# Changing an antibody Fv against a GIY-YIG homing endonuclease

The target was a GIY-YIG homing endonuclease from Prolixibacteraceae.

Target sequence: MYYSYVVYNLEHHRFHYGVCADIAKTEEAHNEGLIEETKGISPWNMVFHEAHPSKQHAIRRVIFYRTVGGQRFLKRQLHY

Starting Fv, numbered sequentially along each chain: VH: QVQLVQSGAEVKKPGASVKVSCKASGYTFTKYYIHWVRQAPGQGLEWMGYIDPDDGDTSYHQNFKDRVTMTRDTSISTAYMELSRLRSDDTAVYYCARSRHAGLYVSKDVIWGQGTTVTVSS VL: DIVMSQSPSSLSASVGDRVTITCKSSQSLYDSRFKINALAWYQQKPGKSPKLLIYWASRLKSGVPDRFSGSGSGTDFTLTISSLQPEDFATYYCQQSYSGTTFGQGTKLEIK

Backbone model:
């Protein structure tokens, strides 16, 4: 089981999108500074994730998140 | 510097409408919500609603939804609040405020305009 | 609407005093997605727009003196001024933004 996910830093209004196998461990890794793209600021909150049968499906979903349509979808899901 | 500058004071008769402007400068206008809050003389603060300048989406408090219209013009970085069918108890100072989030979900990024006095008298 | 109850309505104090203002919400303001309480404190002087002091219950806004502090969680919140200064005489408001937006009724802090 693979996940496409969104972590968010509320104070800095920063999003990061990725693929993982373990939601809790991945959130912890962001907050411990183990992930280069999010290192240097905290906290990061796992605010959204979707389960996929394969890593390839999860990657395609992350690509969607980065599009204009994906951004609109996420805005509605997060109610921010 | 980031600032919100509002239009000048207005005197109105009951039944009229008022349109208050809020001009933003020093930041990207479409990246932040604009909220409207009023304060009657000697009273507390009352939230009226917000507009998302990016797409024009609005949310109005139930007390105002039948009388308020919030708009914006992105070409001049300006938000507007129009209140119709004015009553004497609409006499207040009207503020615009910037926030990052849809509710006045307050963070360090909030900025307030200077306020616009609207007086409704017969 | 979430009701915000401030107390006291008014307060007389002297320069140097420790001042405590409380705010109670009709429901929890804790947002579990972001692990914050959606509660802010404002200072307002006559004829001026509100000035943000504290956001997310306890975060001090940049440029606000550290004699101001916020505490509390869920439904019960406190603004503290550790040593009152002459410029601190004003009206103080709490504000929730968890569901819509609601302000407390205000607390007028006056010189004794």
């Amino acid at each position: 089981m693979y996940y496409s996910y969104v972590v968010y830093n509320l104070e800095h209004h920063r999003f990061h999108y990725g693929v993982c196998a373990d939601i809790a461990k991945t959130e912890e890794a962001h907050n411990e500074g183990l992930i280069e793209e999010t290192k240097g600021i905290s906290p990061w909150n796992m605010v959204f994730h979707e389960a996929h049968p394969s890593k390839q499906h999860a990657i395609r979903r992350v690509i969607f998140y980065r599009t204009v349509g994906g951004q609109r979808f996420l805005k509605r899901q997060l109610h921010y | 510097q980031v600032q919100l500058v509002q239009s000048g004071a207005e005197v109105k008769k009951p039944g009229a409408s008022v349109k208050v402007s809020c001009k933003a400068s020093g930041y990207t206008f479409t990246k932040y919500y604009i909220h409207w809050v009023r304060q009657a003389p000697g009273q507390g603060l009352e939230w009226m609603g917000y507009i998302d300048p990016d797409d024009g989406d609005t949310s109005y408090h139930q007390n105002f939804k039948d009388r308020v219209t919030m708009t914006r013009d992105t070409s001049i970085s300006t938000a507007y609040m129009e209140l119709s069918r004015l009553r004497s108890d609409d006499t207040a100072v009207y503020y615009c405020a910037r926030s990052r989030h849809a509710g006045l979900y307050v963070s360090k990024d909030v900025i307030w305009g200077q306020g616009t006095t609207v007086t409704v008298s017969s | 609407d979430i009701v915000m109850s401030q107390s006291p309505s008014s307060l007389s104090a002297s320069v140097g005093d420790r001042v405590t203002i409380t705010c109670k919400s009709s429901q929890s303001l804790y947002d579990s997605r972001f692990k914050i309480n959606a509660l802010a404190w404002y200072q307002q002087k006559p004829g001026k727009s509100p000035k943000l002091l504290i956001y997310w219950a306890s975060r001090l806004k940049s440029g606000v003196p550290d004699r101001f502090s916020g505490s509390g969680s869920g439904t019960d919140f406190t603004l503290t001024i550790s040593s009152l200064q002459p410029e601190d005489f004003a009206t103080y408001y709490c504000q929730q933004s968890y569901s819509g937006t609601t302000f407390g009724q205000g607390t007028k802090l006056e010189i004794k």

All structures and shifts in binding were predicted rather than measured.

## Trial 1: light-chain K35F, Y55F and W56R

These changes brought a predicted decline in affinity from the starting design, our initial reference. Light-chain Lys35 had hydrogen-bonded to target Asn45, Tyr55 had grazed target Glu11, and Trp56 had covered target Leu10 and Glu11. The variant could not be placed reliably, but phenylalanine cannot make that hydrogen bond, and arginine probably covered leucine poorly.

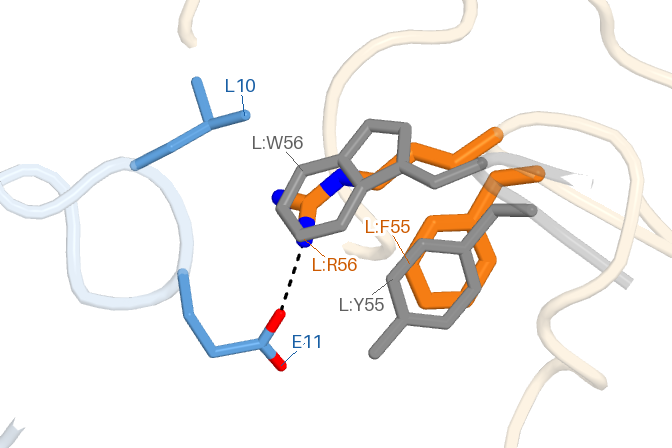
Light-chain W56R and Y55F near target Leu10 and Glu11, with old side chains gray, new ones orange and target residues blue. Dashes in these pictures mark polar contacts in a single prediction; the text follows the consensus of the predictions, so the two can differ.

## Trial 2: heavy-chain Y105F; light-chain N37E and T101S

This set seemed to leave predicted affinity where it was. Heavy-chain Phe105 lay against target Leu10 as tyrosine had, suggesting the hydroxyl was dispensable. Neither light-chain position engaged the target steadily, before or after.

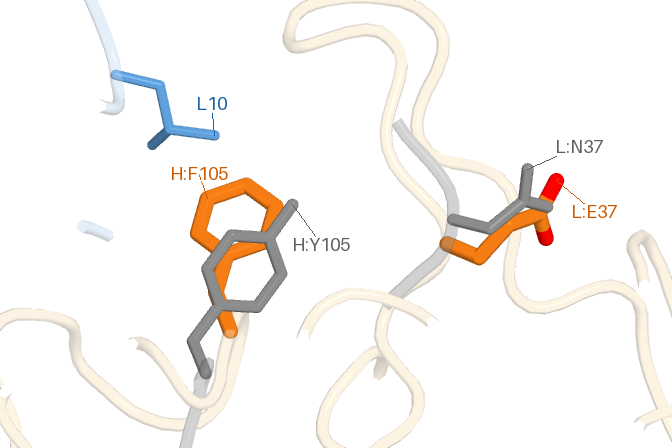
Heavy-chain Y105F and light-chain N37E with target Leu10.

## Trial 3: heavy-chain H101L, G103F and Y105F

Modelled binding stayed put. Heavy-chain His101 had hydrogen-bonded to target Tyr8 and touched Leu10 and Tyr80; leucine simply packed against the tyrosines. Heavy-chain Phe103 reached target His79, Phe105 left target Leu10, and light-chain Lys35 paired with target Glu27. Gains and losses may have cancelled.

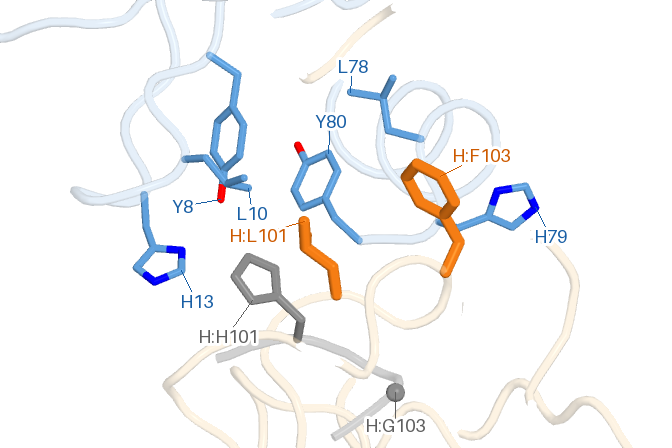
Heavy-chain H101L and G103F near target Tyr8, Leu10, His79 and Tyr80.

## Trial 4: heavy-chain H101Y; light-chain F34K and R59D

The expected effect was much weaker binding. Light-chain Phe34 had rested on target Tyr8, Leu10 and Val47, and Arg59 had paired with target Glu11. No dependable complex emerged. Putting lysine on a hydrophobic patch and aspartate beside glutamate plausibly hurt, as might losing the bond from heavy-chain His101 to target Tyr8.

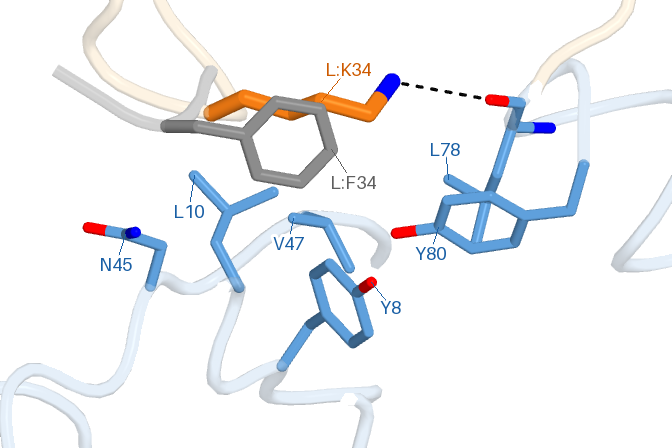
Light-chain F34K near target Tyr8, Leu10 and Val47.

## Trial 5: heavy-chain H101R; light-chain F34T and Y55F

Applied to this binder, the changes were predicted to be neutral. Light-chain Thr34 retained only target Tyr8, Phe55 made no lasting contact, and heavy-chain Arg101 merely brushed target His13 and Tyr80. New salt bridges from heavy-chain Asp55 and Asp57 to target Lys75 may have compensated.

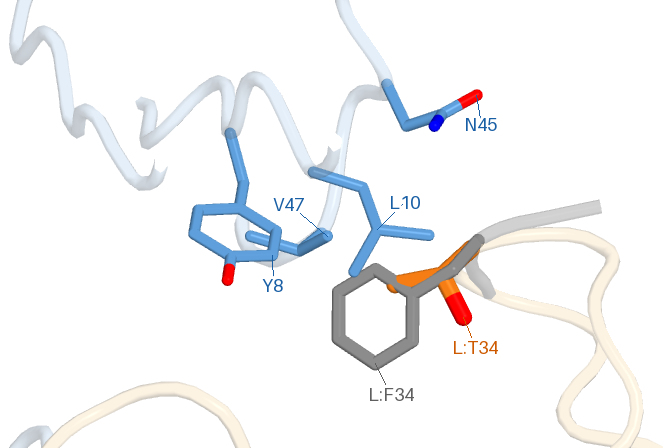
Light-chain F34T beside target Tyr8, Leu10 and Val47.

## Trial 6: heavy-chain R100Q and A102V; light-chain W56Y

Computed affinity showed no real departure from the reference. Heavy-chain Gln100 stayed against target His13, while Val102 reached target Tyr8, Phe15 and Tyr80, where alanine had only grazed Tyr80. Light-chain Tyr56 kept target Leu10 but lost Glu11. Polar contacts also appeared elsewhere, so the contacts did not readily explain the lack of gain.

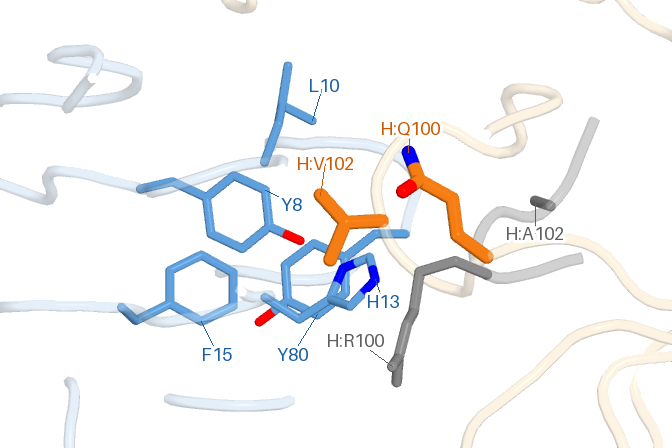
Heavy-chain A102V and R100Q near target Tyr8, His13, Phe15 and Tyr80, with the old binder superposed on the new pose.

## Trial 7: heavy-chain Y33N and D52T; light-chain K35E

These changes appeared to leave predicted affinity far lower. Heavy-chain Tyr33 and Asp52 had held target Lys75 by packing and charge pairing, the tyrosine also bonding to the target's Tyr80 backbone. Without a trustworthy pose, I could only suspect the lost ring and charge, or disruption of the bond from light-chain Lys35 to target Asn45.

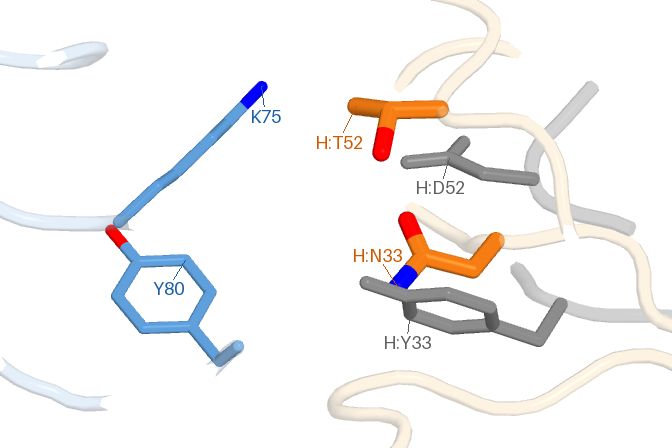
Heavy-chain Y33N and D52T near target Lys75 and Tyr80.

## Trial 8: heavy-chain Y105F; light-chain R33M and N37E

Predicted binding held steady. Light-chain residue 33 traded a hydrogen bond to the target's Leu78 backbone for hydrophobic contact with target Val47, perhaps an even exchange. Heavy-chain Phe105 lost target Leu10, and light-chain residue 37 remained unengaged.

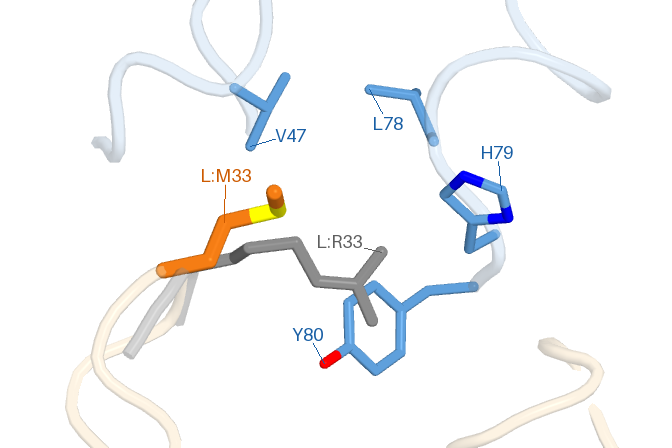
Light-chain R33M near target Val47 and Leu78.

## Trial 9: heavy-chain D57Y and Y105F; light-chain G100D

The predicted effect was stronger binding, and this design became the reference. Heavy-chain Tyr57 lay against target Arg76, where aspartate had made no stable contact, and Phe105 shifted from target Leu10 to Tyr80. Light-chain residue 100 stayed unengaged. Heavy-chain Asp52 and light-chain Lys35 gained salt bridges to target Arg76 and Glu27, respectively, and heavy-chain Asp109 bonded to target His13. Aromatic rings suit arginine's flat guanidinium, making D57Y a plausible contributor, though it was never tested alone.

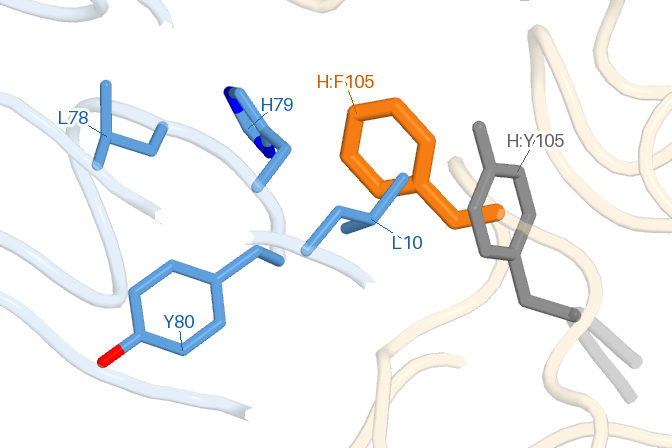
Heavy-chain Y105F near target Leu10 and Tyr80.

## Trial 10: heavy-chain D52Y and D55M; light-chain F34T

On the new reference, this set was predicted to be severely detrimental. It removed the salt bridges from heavy-chain Asp52 to target Lys75 and Arg76, and from heavy-chain Asp55 to Arg76, along with the light-chain ring on the hydrophobic patch. No convincing pose resulted. Since F34T had been tolerated in trial 5, the lost acids were the likelier cause.

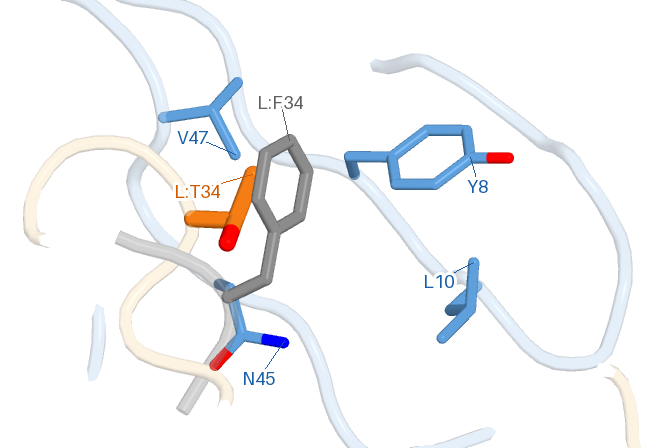
Light-chain F34T with target Tyr8, Leu10, Asn45 and Val47.

## Trial 11: heavy-chain R100H, H101P and A102P

Predicted affinity roughly matched the reference, which was retained. Heavy-chain His100 still touched target His13. Pro101 gave up histidine's hydrogen bond and only skimmed target Tyr8, while neighbouring Pro102 settled against target Tyr8 and Leu78. Heavy-chain Tyr33 lost its bond to the target's Tyr80 backbone, so added packing may just have offset lost hydrogen bonding.

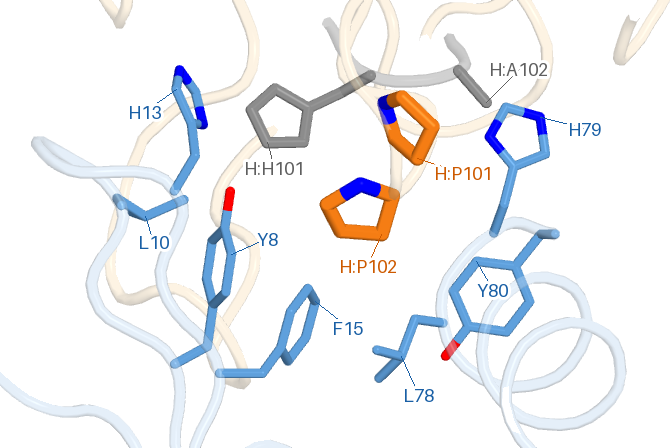
Heavy-chain H101P and A102P near target Tyr8, Leu78 and Tyr80.

## Trial 12: heavy-chain H101P, A102P and G103Y

This combination left computed affinity higher and became the reference. Heavy-chain Pro101 now met target Lys75, Pro102 met target Tyr8 and Leu78, and Tyr103 covered target Leu10 and Tyr80, where glycine had held nothing. The prolines may have stiffened CDR-H3 while the ring filled out the interface. Relative to trial 11, this design both added heavy-chain Tyr103 and kept Arg100, so either could have mattered.

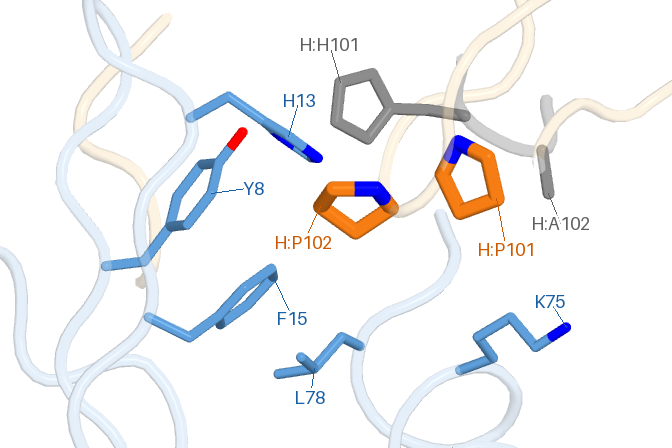
Heavy-chain A102P and H101P near target Tyr8, Lys75 and Leu78, with the old binder superposed on the new pose.

## Trial 13: heavy-chain K31D and V110N; light-chain T101H

Modelled binding went up, and these changes entered the reference. None of the positions touched the target consistently, before or after. Elsewhere, heavy-chain Tyr57 gained target His79 and Pro102 gained target Phe15 and Lys75, while light-chain Arg33 lost its bond to the target's Leu78 backbone. The benefit was presumably indirect, perhaps through loop shape or overall charge.

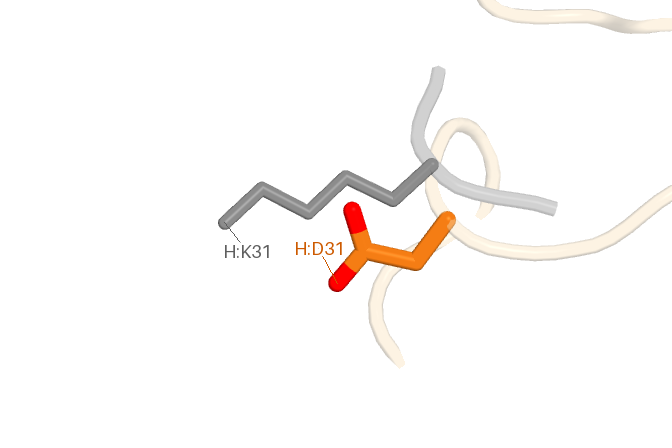
Heavy-chain K31D, with no target residue near enough to draw.

## Trial 14: heavy-chain L104I; light-chain D31N and R33A

Binding was expected to become much weaker. Heavy-chain Ile104 still contacted target His79 and Tyr80 but lacked leucine's main-chain hydrogen bond with His79, possibly because β-branching altered the loop. Heavy-chain Pro102 also lost target Tyr8. Light-chain Ala33 touched target Val47 instead of bonding to the Tyr80 backbone, and light-chain Asn31 only grazed Tyr80. A loosened hold on the target's C-terminus was a plausible explanation.

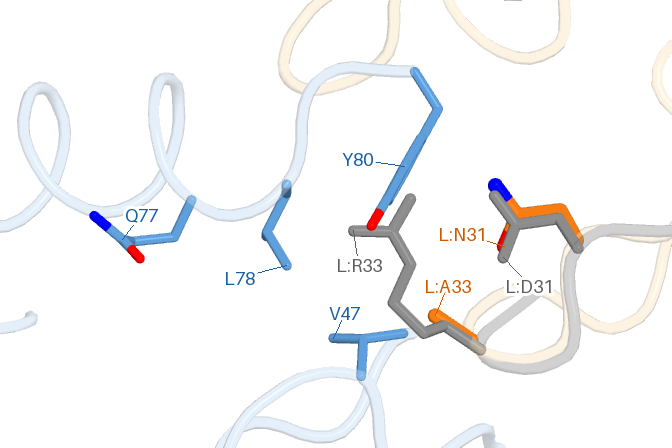
Light-chain R33A and D31N near target Val47 and Tyr80.

## Trial 15: heavy-chain Y50H and R100L; light-chain R33M

Applied to the reference, these changes were predicted to be strongly detrimental. Heavy-chain His50 lost tyrosine's hydrogen bond to target His79, and Leu100 touched target His13 without arginine's hydrogen bond. Light-chain Met33 left the target's Tyr80 backbone for Asn45 and Val47. Heavy-chain Tyr57 and Pro102 lost interactions with target His79 too. Both arginines had been replaceable earlier, so either Y50H mattered most or the remodelled interface depended more on them.

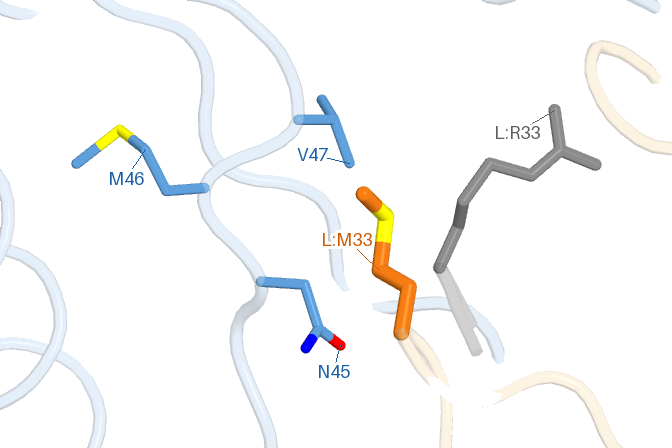
Light-chain R33M near target Asn45, Met46 and Val47, with the old binder superposed on the new pose.

## The final design

The best design came from trial 13 and was predicted to bind far better than the start. It carried heavy-chain K31D, D57Y, H101P, A102P, G103Y, Y105F and V110N, with light-chain G100D and T101H.

Final sequence: VH: QVQLVQSGAEVKKPGASVKVSCKASGYTFTDYYIHWVRQAPGQGLEWMGYIDPDDGYTSYHQNFKDRVTMTRDTSISTAYMELSRLRSDDTAVYYCARSRPPYLFVSKDNIWGQGTTVTVSS VL: DIVMSQSPSSLSASVGDRVTITCKSSQSLYDSRFKINALAWYQQKPGKSPKLLIYWASRLKSGVPDRFSGSGSGTDFTLTISSLQPEDFATYYCQQSYSDHTFGQGTKLEIK

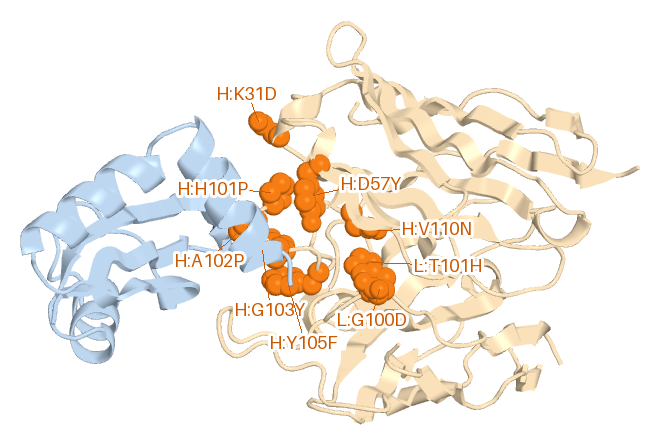
The final complex, with the target pale blue, the binder pale orange and changed side chains as orange spheres.

## What this target wanted

The predictions favored acids and aromatics against the target's basic helix: heavy-chain Asp52, Asp54 and Asp55 facing target Arg72, Lys75 and Arg76, flanked by heavy-chain Tyr33 and Tyr57. The hydrophobic surface around target Tyr8, Leu10, Val47 and Leu78 suited rings, supplied by heavy-chain Pro102, Tyr103 and Phe105 and light-chain Phe34 and Trp56.

At the target's C-terminus, they favored hydrogen bonds: to His79 from heavy-chain Tyr50 and the Pro102 and Leu104 backbones, and to Tyr80 from light-chain Arg33 and Asp100. Basic side chains completed the interface, with heavy-chain Arg100 on target His13, and light-chain Lys35 and Arg59 on target Glu27 and Glu11.

They disfavored combinations that stripped the heavy-chain acids, put charge on the hydrophobic patch, or broke the C-terminal hydrogen bonds. Because changes always came in groups, each single-residue preference remained an inference.